# Reading an antibody interface on arginine--tRNA ligase

The binder covers a charged surface of helices and adjoining loops on arginine--tRNA ligase from an Anaerolineales bacterium. It is an antibody Fv, numbered sequentially along each chain. All structures and binding effects here are computed and await experimental testing.

Target sequence: MQYGHARIASIFRKAQEEGAALEGGDVSLLTHPSEITLVREMLRLREIVAHAAENLAPHYLTYYAQDLATAFHAFYRDCRVVSEDAALTAARLKLVKAAQITLANTLRLMGMSAPERM

Starting design: VH: QVHLVQSGSELKKPGASVKVSCKASGYTSTLPYAKWVRQAPGQGLEWMGWIDAGADQQAYAQGFTGRFVFSLDTSVDTAFLEISSLKTEDTGIYYCATLNPKSKPGKPNPSGPLLVWGRGTLVTVSS VL: QSVLTQPPSASGTPGQSVNISCSGSSSIIKDNLVYWYQQLPGTAPKLLIYRNSKRPSGVPDRFSGSKSDTSASLAISGLRSEDEADYYCATTDRNTDIELFGGGTKLTVL

Predicted starting complex, target first:
Amino acid sequence: MQYGHARIASIFRKAQEEGAALEGGDVSLLTHPSEITLVREMLRLREIVAHAAENLAPHYLTYYAQDLATAFHAFYRDCRVVSEDAALTAARLKLVKAAQITLANTLRLMGMSAPERM
Amino acid sequence: QVHLVQSGSELKKPGASVKVSCKASGYTSTLPYAKWVRQAPGQGLEWMGWIDAGADQQAYAQGFTGRFVFSLDTSVDTAFLEISSLKTEDTGIYYCATLNPKSKPGKPNPSGPLLVWGRGTLVTVSS
Amino acid sequence: QSVLTQPPSASGTPGQSVNISCSGSSSIIKDNLVYWYQQLPGTAPKLLIYRNSKRPSGVPDRFSGSKSDTSASLAISGLRSEDEADYYCATTDRNTDIELFGGGTKLTVL
Repeated sequence: MQYGHARIASIFRKAQEEGAALEGGDVSLLTHPSEITLVREMLRLREIVAHAAENLAPHYLTYYAQDLATAFHAFYRDCRVVSEDAALTAARLKLVKAAQITLANTLRLMGMSAPERM
Repeated sequence: QVHLVQSGSELKKPGASVKVSCKASGYTSTLPYAKWVRQAPGQGLEWMGWIDAGADQQAYAQGFTGRFVFSLDTSVDTAFLEISSLKTEDTGIYYCATLNPKSKPGKPNPSGPLLVWGRGTLVTVSS
Repeated sequence: QSVLTQPPSASGTPGQSVNISCSGSSSIIKDNLVYWYQQLPGTAPKLLIYRNSKRPSGVPDRFSGSKSDTSASLAISGLRSEDEADYYCATTDRNTDIELFGGGTKLTVL
């Protein structure tokens, strides 16, 4: 989880150092299996939140955060985010931004369920 | 325009410590991030690592994981490099660099250089 | 031992062109983005080329970059005396976001 957070922050800073644009990302360009898996994990958040609330089981969010971080690591291992391909770079940066938001939301929800420790 | 003003030359003995400063000035009010580069006399450039105040993170290249400590004080827009237990092999010019605020992500066509560099600080370690 | 290998020197006369090479493994060159830096005597480094072949605003188009699987090249056309400098290639370690510099090439303009 800490590894995934650090990786995401460094990706945006590196993108700026490399002059890469974030705007205009076309997510239809994201066809790699690792990209698709990451998208699927992000879409599960709503279901996980509902399940955790229904069962009073905040540890489901912890397992989900681990699954999300694993999917992100696989994506980052398999896909170069910043590349010569400007259109793919913008699309991948959009994916990275969505993963950052999803992870931040997950961590915030975990802190609401265990405020003294998060 | 952002400018990085580095502290002046240092003459130290082996075993001492030194703290090099790198202050941002200009239109930017916050220094969020700094990179450090060493250049020994007559030698090439070595990236030492970076510190990111916004992410509360830092990383050091291999060979710089011990006696070298980065810090960043956003209240005075100043990055610091501290070197402890100085050795004669630490002699060199130490450069800091940061992102040019005009090159922010999400802007098409950056309007200037991607990095802004300090002019360097000579640290001489001599017995 | 530098992971990125550059010739220690290069030379040319005003008006000529010169190429400066940067060699490494595929995992360093092919799989990463290559950068080129110019260091004029007594000054901080200046970025000339990023993302293999792109120029920052303010860098003349007589500087160009290219790369293959195990090599990158900085081409300088229309040499001027002010181009006399040290030139460094670099790539980024994906895991640490820390650049690795080549050994540098001293360019002399005769």

At the outset, the heavy chain gathers around target Arg13 and Glu17, while the light chain meets target Lys14, Glu18 and the stretch from Tyr76 to Glu84.

## 1. Heavy p.Ser111Gly

Problem: Does this CDR-H3 variant lose affinity for the target?

Solution: No, predicted affinity is preserved. Heavy Ser111 has no stable contact to lose, though the glycine's placement is uncertain. Serine stays.

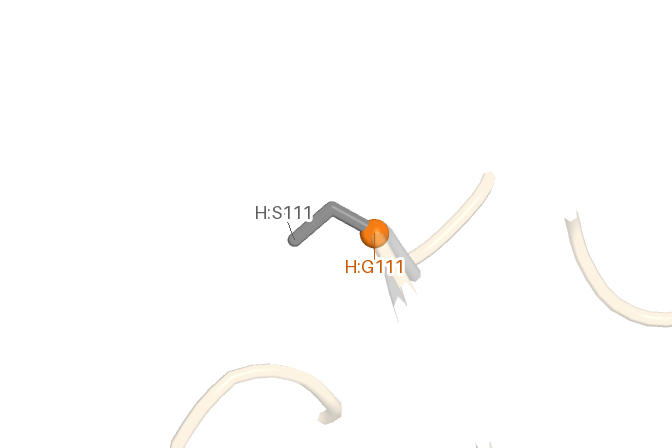
Heavy p.Ser111Gly has no target residue near enough to draw; close-ups show old side chains gray, new ones orange and target residues blue. Throughout, dashed lines are the polar contacts of just the one model drawn; the discussion ignores those that don't recur across predictions.

## 2. Heavy p.Lys104Ser

Problem: Classify this CDR-H3 variant as affinity-enhancing, affinity-reducing or neutral.

Solution: Neutral, as modelled. The lysine only grazes target Gln16. Serine gives that up, while heavy Asn100 gains a backbone hydrogen bond to Gln16. Lysine stays.

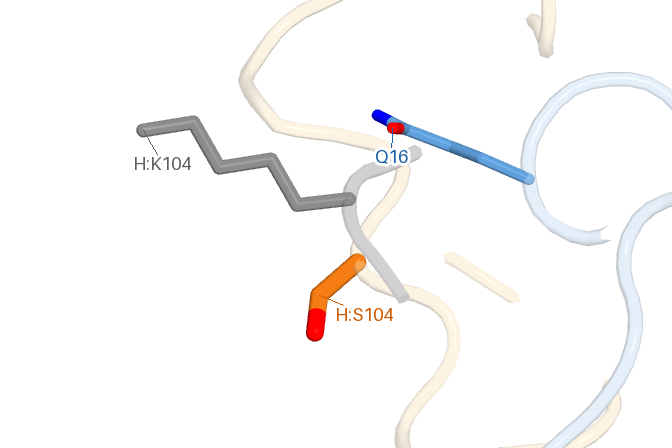
Heavy p.Lys104Ser beside target Gln16.

## 3. Heavy p.Gly112Glu

Problem: Does this CDR-H3 variant bind worse than the running best?

Solution: No, it is predicted to bind better and is carried forward. Neither residue holds a target contact, and heavy Leu114 loses packing against target Glu17 and Glu18, so the contacts leave the gain unexplained.

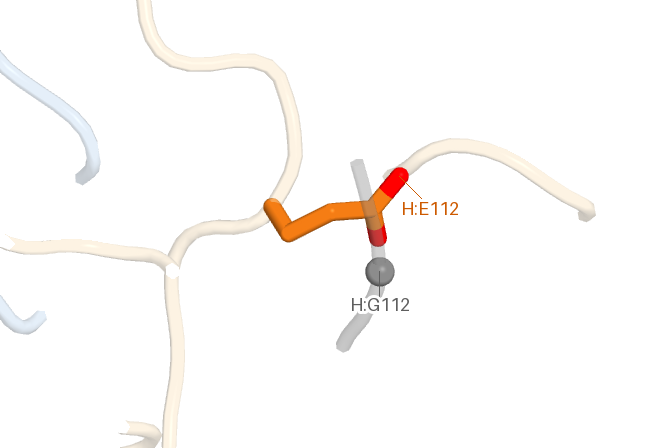
Heavy p.Gly112Glu, with no target residue near enough to draw.

## 4. Heavy p.Leu114Arg

Problem: Does this CDR-H3 mutation cost affinity?

Solution: No, it brings a large predicted gain and is kept. Leucine only brushes target Gln16 and Glu17, whereas arginine's backbone hydrogen-bonds to that of Glu17. Its positive charge may also suit the nearby target glutamates, although it forms no salt bridge.

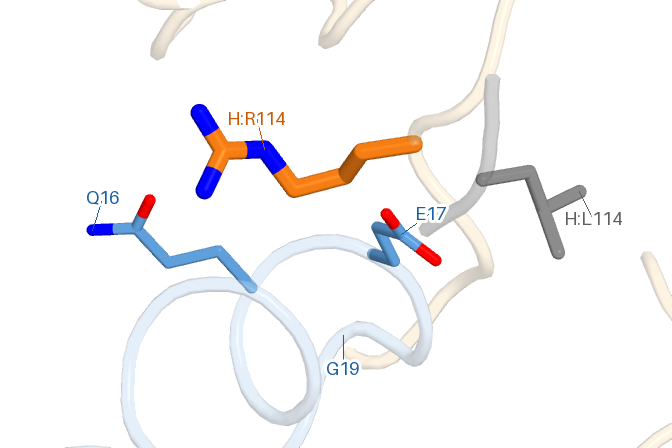
Heavy p.Leu114Arg with target Gln16, Glu17 and Gly19.

## 5. Heavy p.Tyr33Arg

Problem: Is this CDR-H1 variant affinity-enhancing, affinity-reducing or neutral?

Solution: Strongly affinity-reducing in the prediction, so tyrosine stays. It lies against target Arg13 and Glu17 and hydrogen-bonds to Glu17. Arginine trades this for a salt bridge to Glu17, and heavy Trp50 loses its packing on Arg13. Aromatic packing seems worth more here than a charge pair.

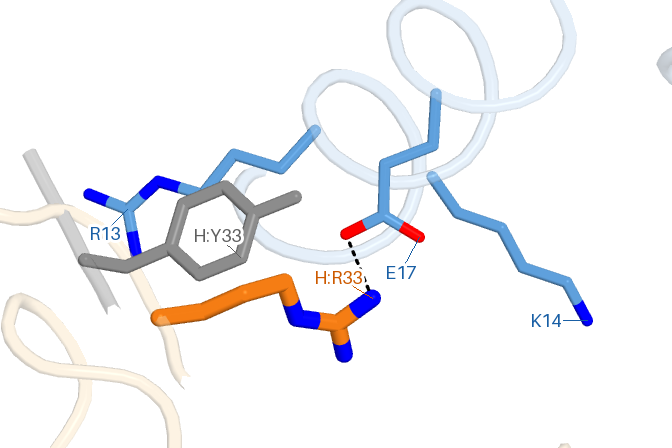
Heavy p.Tyr33Arg with target Arg13, Lys14 and Glu17.

## 6. Heavy p.Pro108Gly

Problem: Is binding worse after this CDR-H3 mutation?

Solution: No, computed binding improves, making this the running best. Proline has no lasting contact, but glycine forms a backbone-to-backbone hydrogen bond with target Glu23. Heavy Ser111 bonds likewise to target Gly19, and heavy Pro110 meets target Ala86. Added flexibility probably lets the loop settle onto the target.

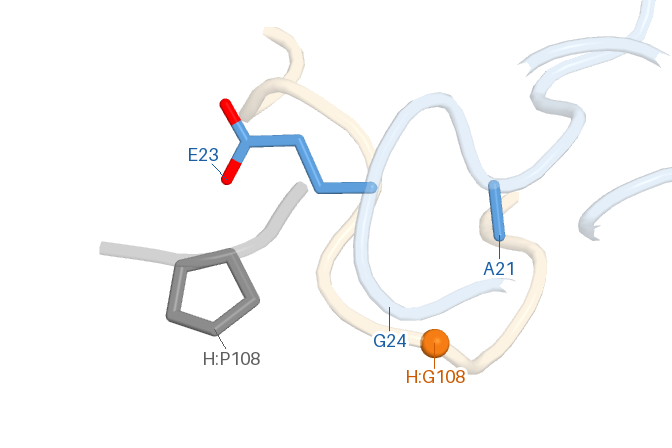
Heavy p.Pro108Gly near target Ala21, Glu23 and Gly24, with the old binder overlaid on the new pose.

## 7. Heavy p.Arg114Asn

Problem: Does this CDR-H3 variant lose affinity?

Solution: Yes, predicted affinity falls sharply, so arginine stays. Asparagine keeps the backbone bond to target Glu17 and adds packing and a hydrogen bond at target Gln16, but light Arg51 loses its salt bridge to target Glu18. With leucine and asparagine both inferior, arginine's charge or reach probably matters beyond the backbone bond.

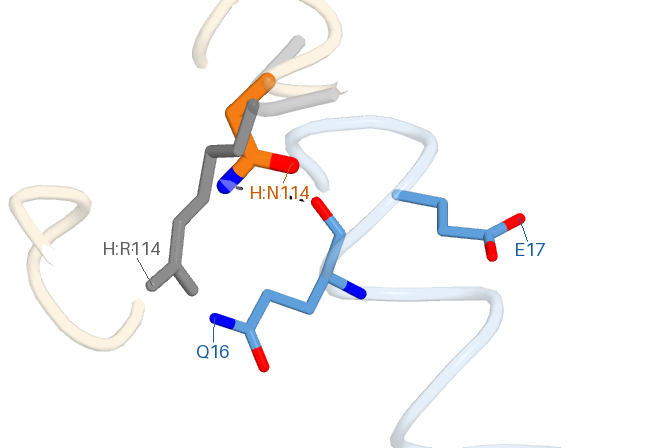
Heavy p.Arg114Asn with target Gln16 and Glu17.

## 8. Heavy p.Lys35Ile and p.Asp52Ser, light p.Tyr50Arg

Problem: How would you classify these combined CDR-H1, CDR-H2 and light framework mutations?

Solution: Strongly affinity-reducing, as computed, and none is kept. Salt bridges from heavy Lys35 to target Glu17 and heavy Asp52 to target Arg13 vanish, as do CDR-H3's backbone bonds to target Gly19 and Glu23. Light Arg50 gains a bridge to target Glu18, which tyrosine only skimmed. No single mutation can be blamed.

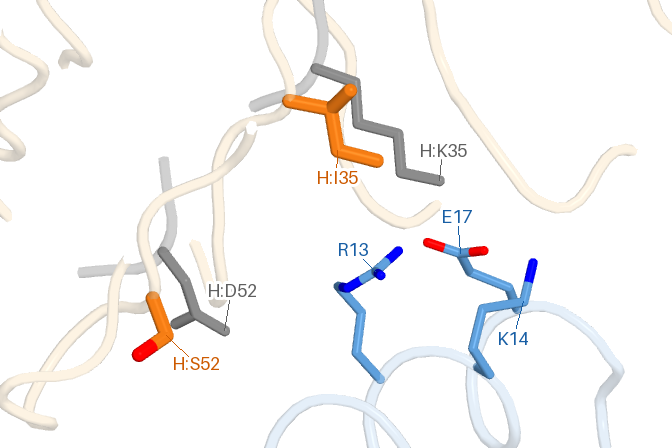
Heavy p.Lys35Ile and p.Asp52Ser with target Arg13, Lys14 and Glu17.

## 9. Light p.Arg94Tyr

Problem: Does this CDR-L3 variant bind worse than the running best?

Solution: Yes, it is expected to bind worse, so arginine stays. Both residues lie against target Tyr76 and Arg80 and hydrogen-bond to the backbone of target Tyr76 and Cys79. Tyrosine removes a like-charge pairing with Arg80 and bonds to target Val81. However, the backbone bond to target Arg7 and light Asp31's salt bridge to Arg80 disappear, perhaps outweighing those benefits.

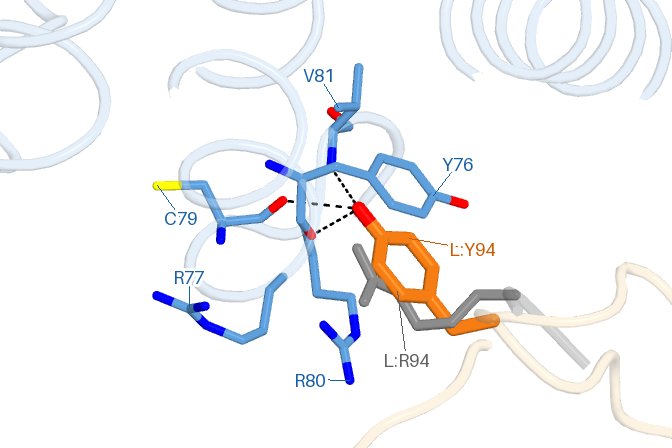
Light p.Arg94Tyr with target Tyr76, Arg77, Cys79, Arg80 and Val81.

## 10. Heavy p.Pro113Ala

Problem: Does this CDR-H3 mutation cost affinity?

Solution: Yes, the predicted loss is large, and proline stays. It only skims target Glu17, Glu18 and Gly19, while alanine makes no stable contact. Heavy Tyr33 also loses packing on Glu17, and heavy Asp52 on target Arg13. Proline's rigidity may hold the loop in a shape that supports this region.

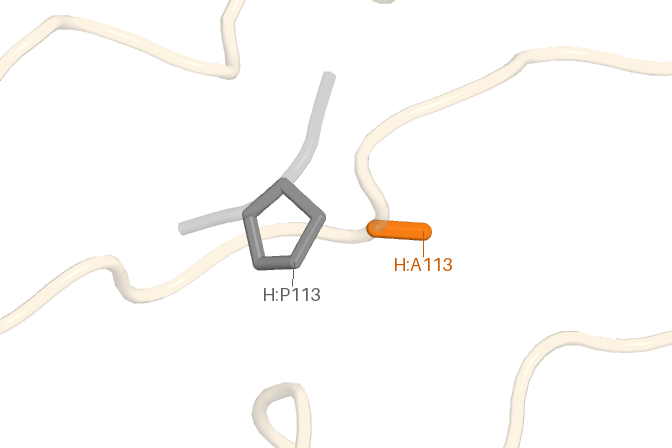
Heavy p.Pro113Ala, with the old binder overlaid on the new pose and no target residue near enough to draw.

## 11. Heavy p.Tyr33Asp, p.Gly108Arg and p.Leu115Tyr

Problem: Are these CDR-H1 and CDR-H3 mutations together affinity-enhancing, affinity-reducing or neutral?

Solution: Strongly affinity-reducing in the model, and all are dropped. Heavy Asp33 loses tyrosine's hold on target Arg13 and Glu17, heavy Arg108 loses the backbone bond to target Glu23, and heavy Tyr115 only grazes Glu17, where leucine packed. Their separate costs are unknown.

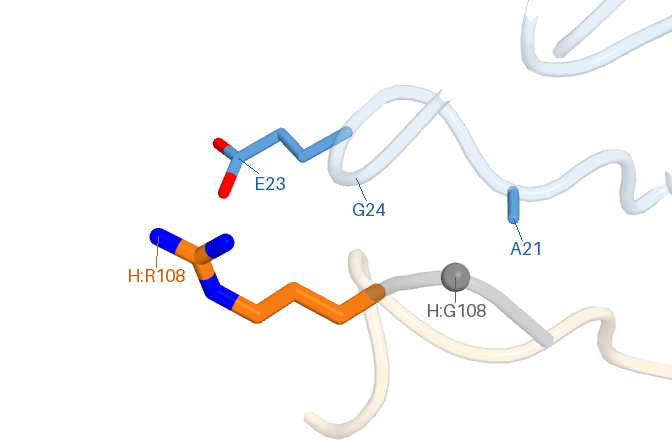
Heavy p.Gly108Arg with target Ala21, Glu23 and Gly24.

## 12. Light p.Ser53Lys

Problem: Is binding worse after this CDR-L2 mutation?

Solution: No, predicted binding is about the same, and serine stays. Lysine turns a glancing contact with target Glu84 into a salt bridge, whose benefit may be offset by the cost of shedding water.

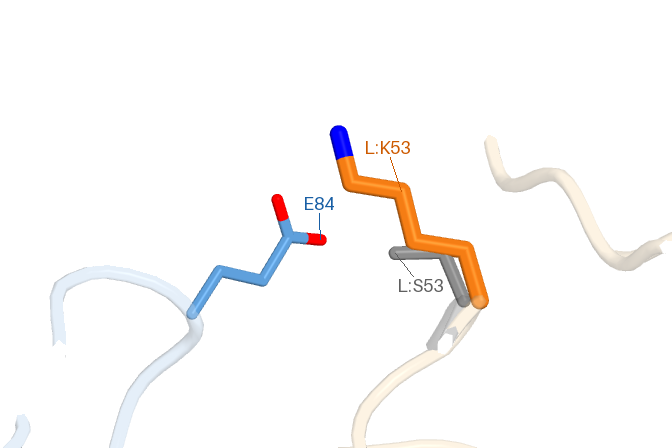
Light p.Ser53Lys beside target Glu84.

## 13. Light p.Lys30Arg, p.Val34Ile and p.Glu99Asp

Problem: Does this CDR-L1 and CDR-L3 variant lose affinity?

Solution: No, it gains predicted affinity, and all three mutations are kept. Light positions 30 and 34 have no stable contact before or after. Shortening light Glu99 removes both a salt bridge to target Lys14 and a like-charge approach to target Glu17. Heavy Pro105 now rests on target Gly19 and Ala20, and light Leu33 on target Glu18. Less repulsion or better packing might help, but credit cannot be divided.

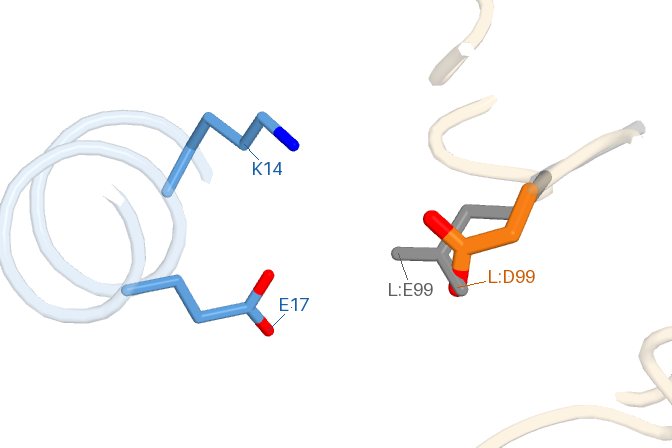
Light p.Glu99Asp with target Lys14 and Glu17.

## 14. Light p.Asp31Glu

Problem: How would you classify this CDR-L1 variant's effect on affinity?

Solution: Neutral, as predicted. Both acids merely brush target Arg80, so extra length appears to offer nothing. Aspartate stays.

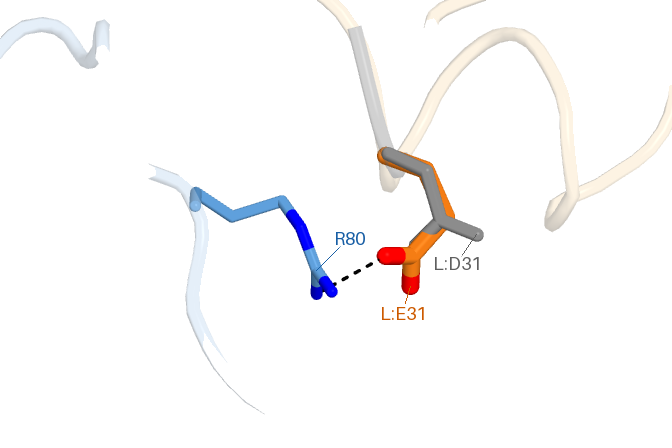
Light p.Asp31Glu beside target Arg80.

## 15. Heavy p.Gln57Trp

Problem: Does this CDR-H2 variant bind worse than the running best?

Solution: Yes, it is predicted to bind far worse, so glutamine stays. Tryptophan exchanges a hydrogen bond to target Arg13 for packing against target Ala6, and light Leu33 loses its packing on target Glu18. A slimmer polar side chain seems to suit this spot.

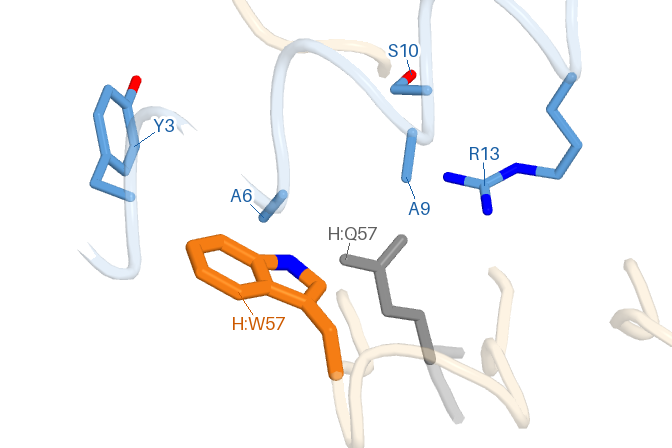
Heavy p.Gln57Trp with target Tyr3, Ala6, Ala9, Ser10 and Arg13.

## 16. Heavy p.Lys107His

Problem: Does this CDR-H3 mutation cost affinity?

Solution: No, modelled affinity is preserved. Both side chains rest against target Glu23, and histidine's added contact with target Gly24 brings no evident benefit. Lysine stays.

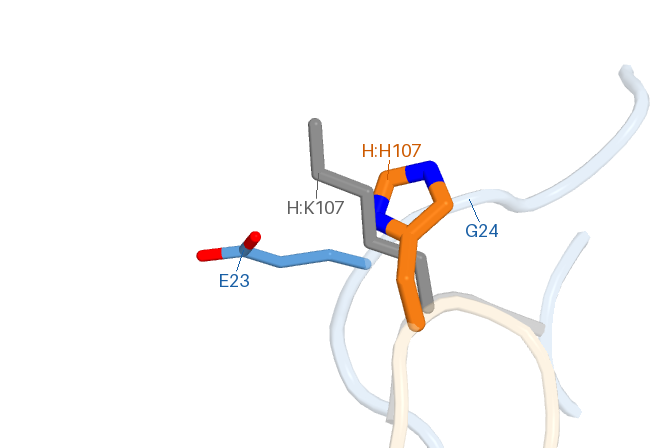
Heavy p.Lys107His with target Glu23 and Gly24.

## What this target wants

The best design is variant 13, carrying heavy p.Pro108Gly, p.Gly112Glu and p.Leu114Arg with light p.Lys30Arg, p.Val34Ile and p.Glu99Asp. It is predicted to bind far better than the start, with a confidently modelled interface.

Final design: VH: QVHLVQSGSELKKPGASVKVSCKASGYTSTLPYAKWVRQAPGQGLEWMGWIDAGADQQAYAQGFTGRFVFSLDTSVDTAFLEISSLKTEDTGIYYCATLNPKSKPGKGNPSEPRLVWGRGTLVTVSS VL: QSVLTQPPSASGTPGQSVNISCSGSSSIIRDNLIYWYQQLPGTAPKLLIYRNSKRPSGVPDRFSGSKSDTSASLAISGLRSEDEADYYCATTDRNTDIDLFGGGTKLTVL

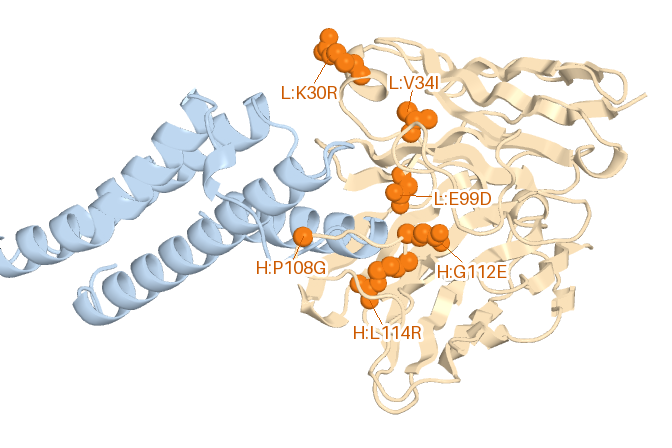
The final complex, with the target pale blue, the binder pale orange and side chains changed from the start as orange spheres.

Around target Arg13 and Glu17, the predictions favor aromatic tyrosine at heavy 33 and polar glutamine at heavy 57. Heavy Lys35 and Asp52 supply complementary charges, though neither is tested alone. In CDR-H3, they favor flexible glycine at 108, glutamate at 112, rigid proline at 113 and arginine at 114, with the loop's backbone bonding to target Glu17, Gly19 and Glu23.

On the light chain, they favor arginine at 94 against target Tyr76, Cys79 and Arg80. Light Tyr35, Arg51 and Asn52, never varied, provide polar partners for target Lys14, Glu18 and Glu84.

The predictions argue against trading heavy Tyr33 for a charge, putting a bulky ring at heavy 57, or shortening heavy Arg114. They also caution against counting on a new salt bridge or on extra contact at the rim, since neither reliably improves computed binding.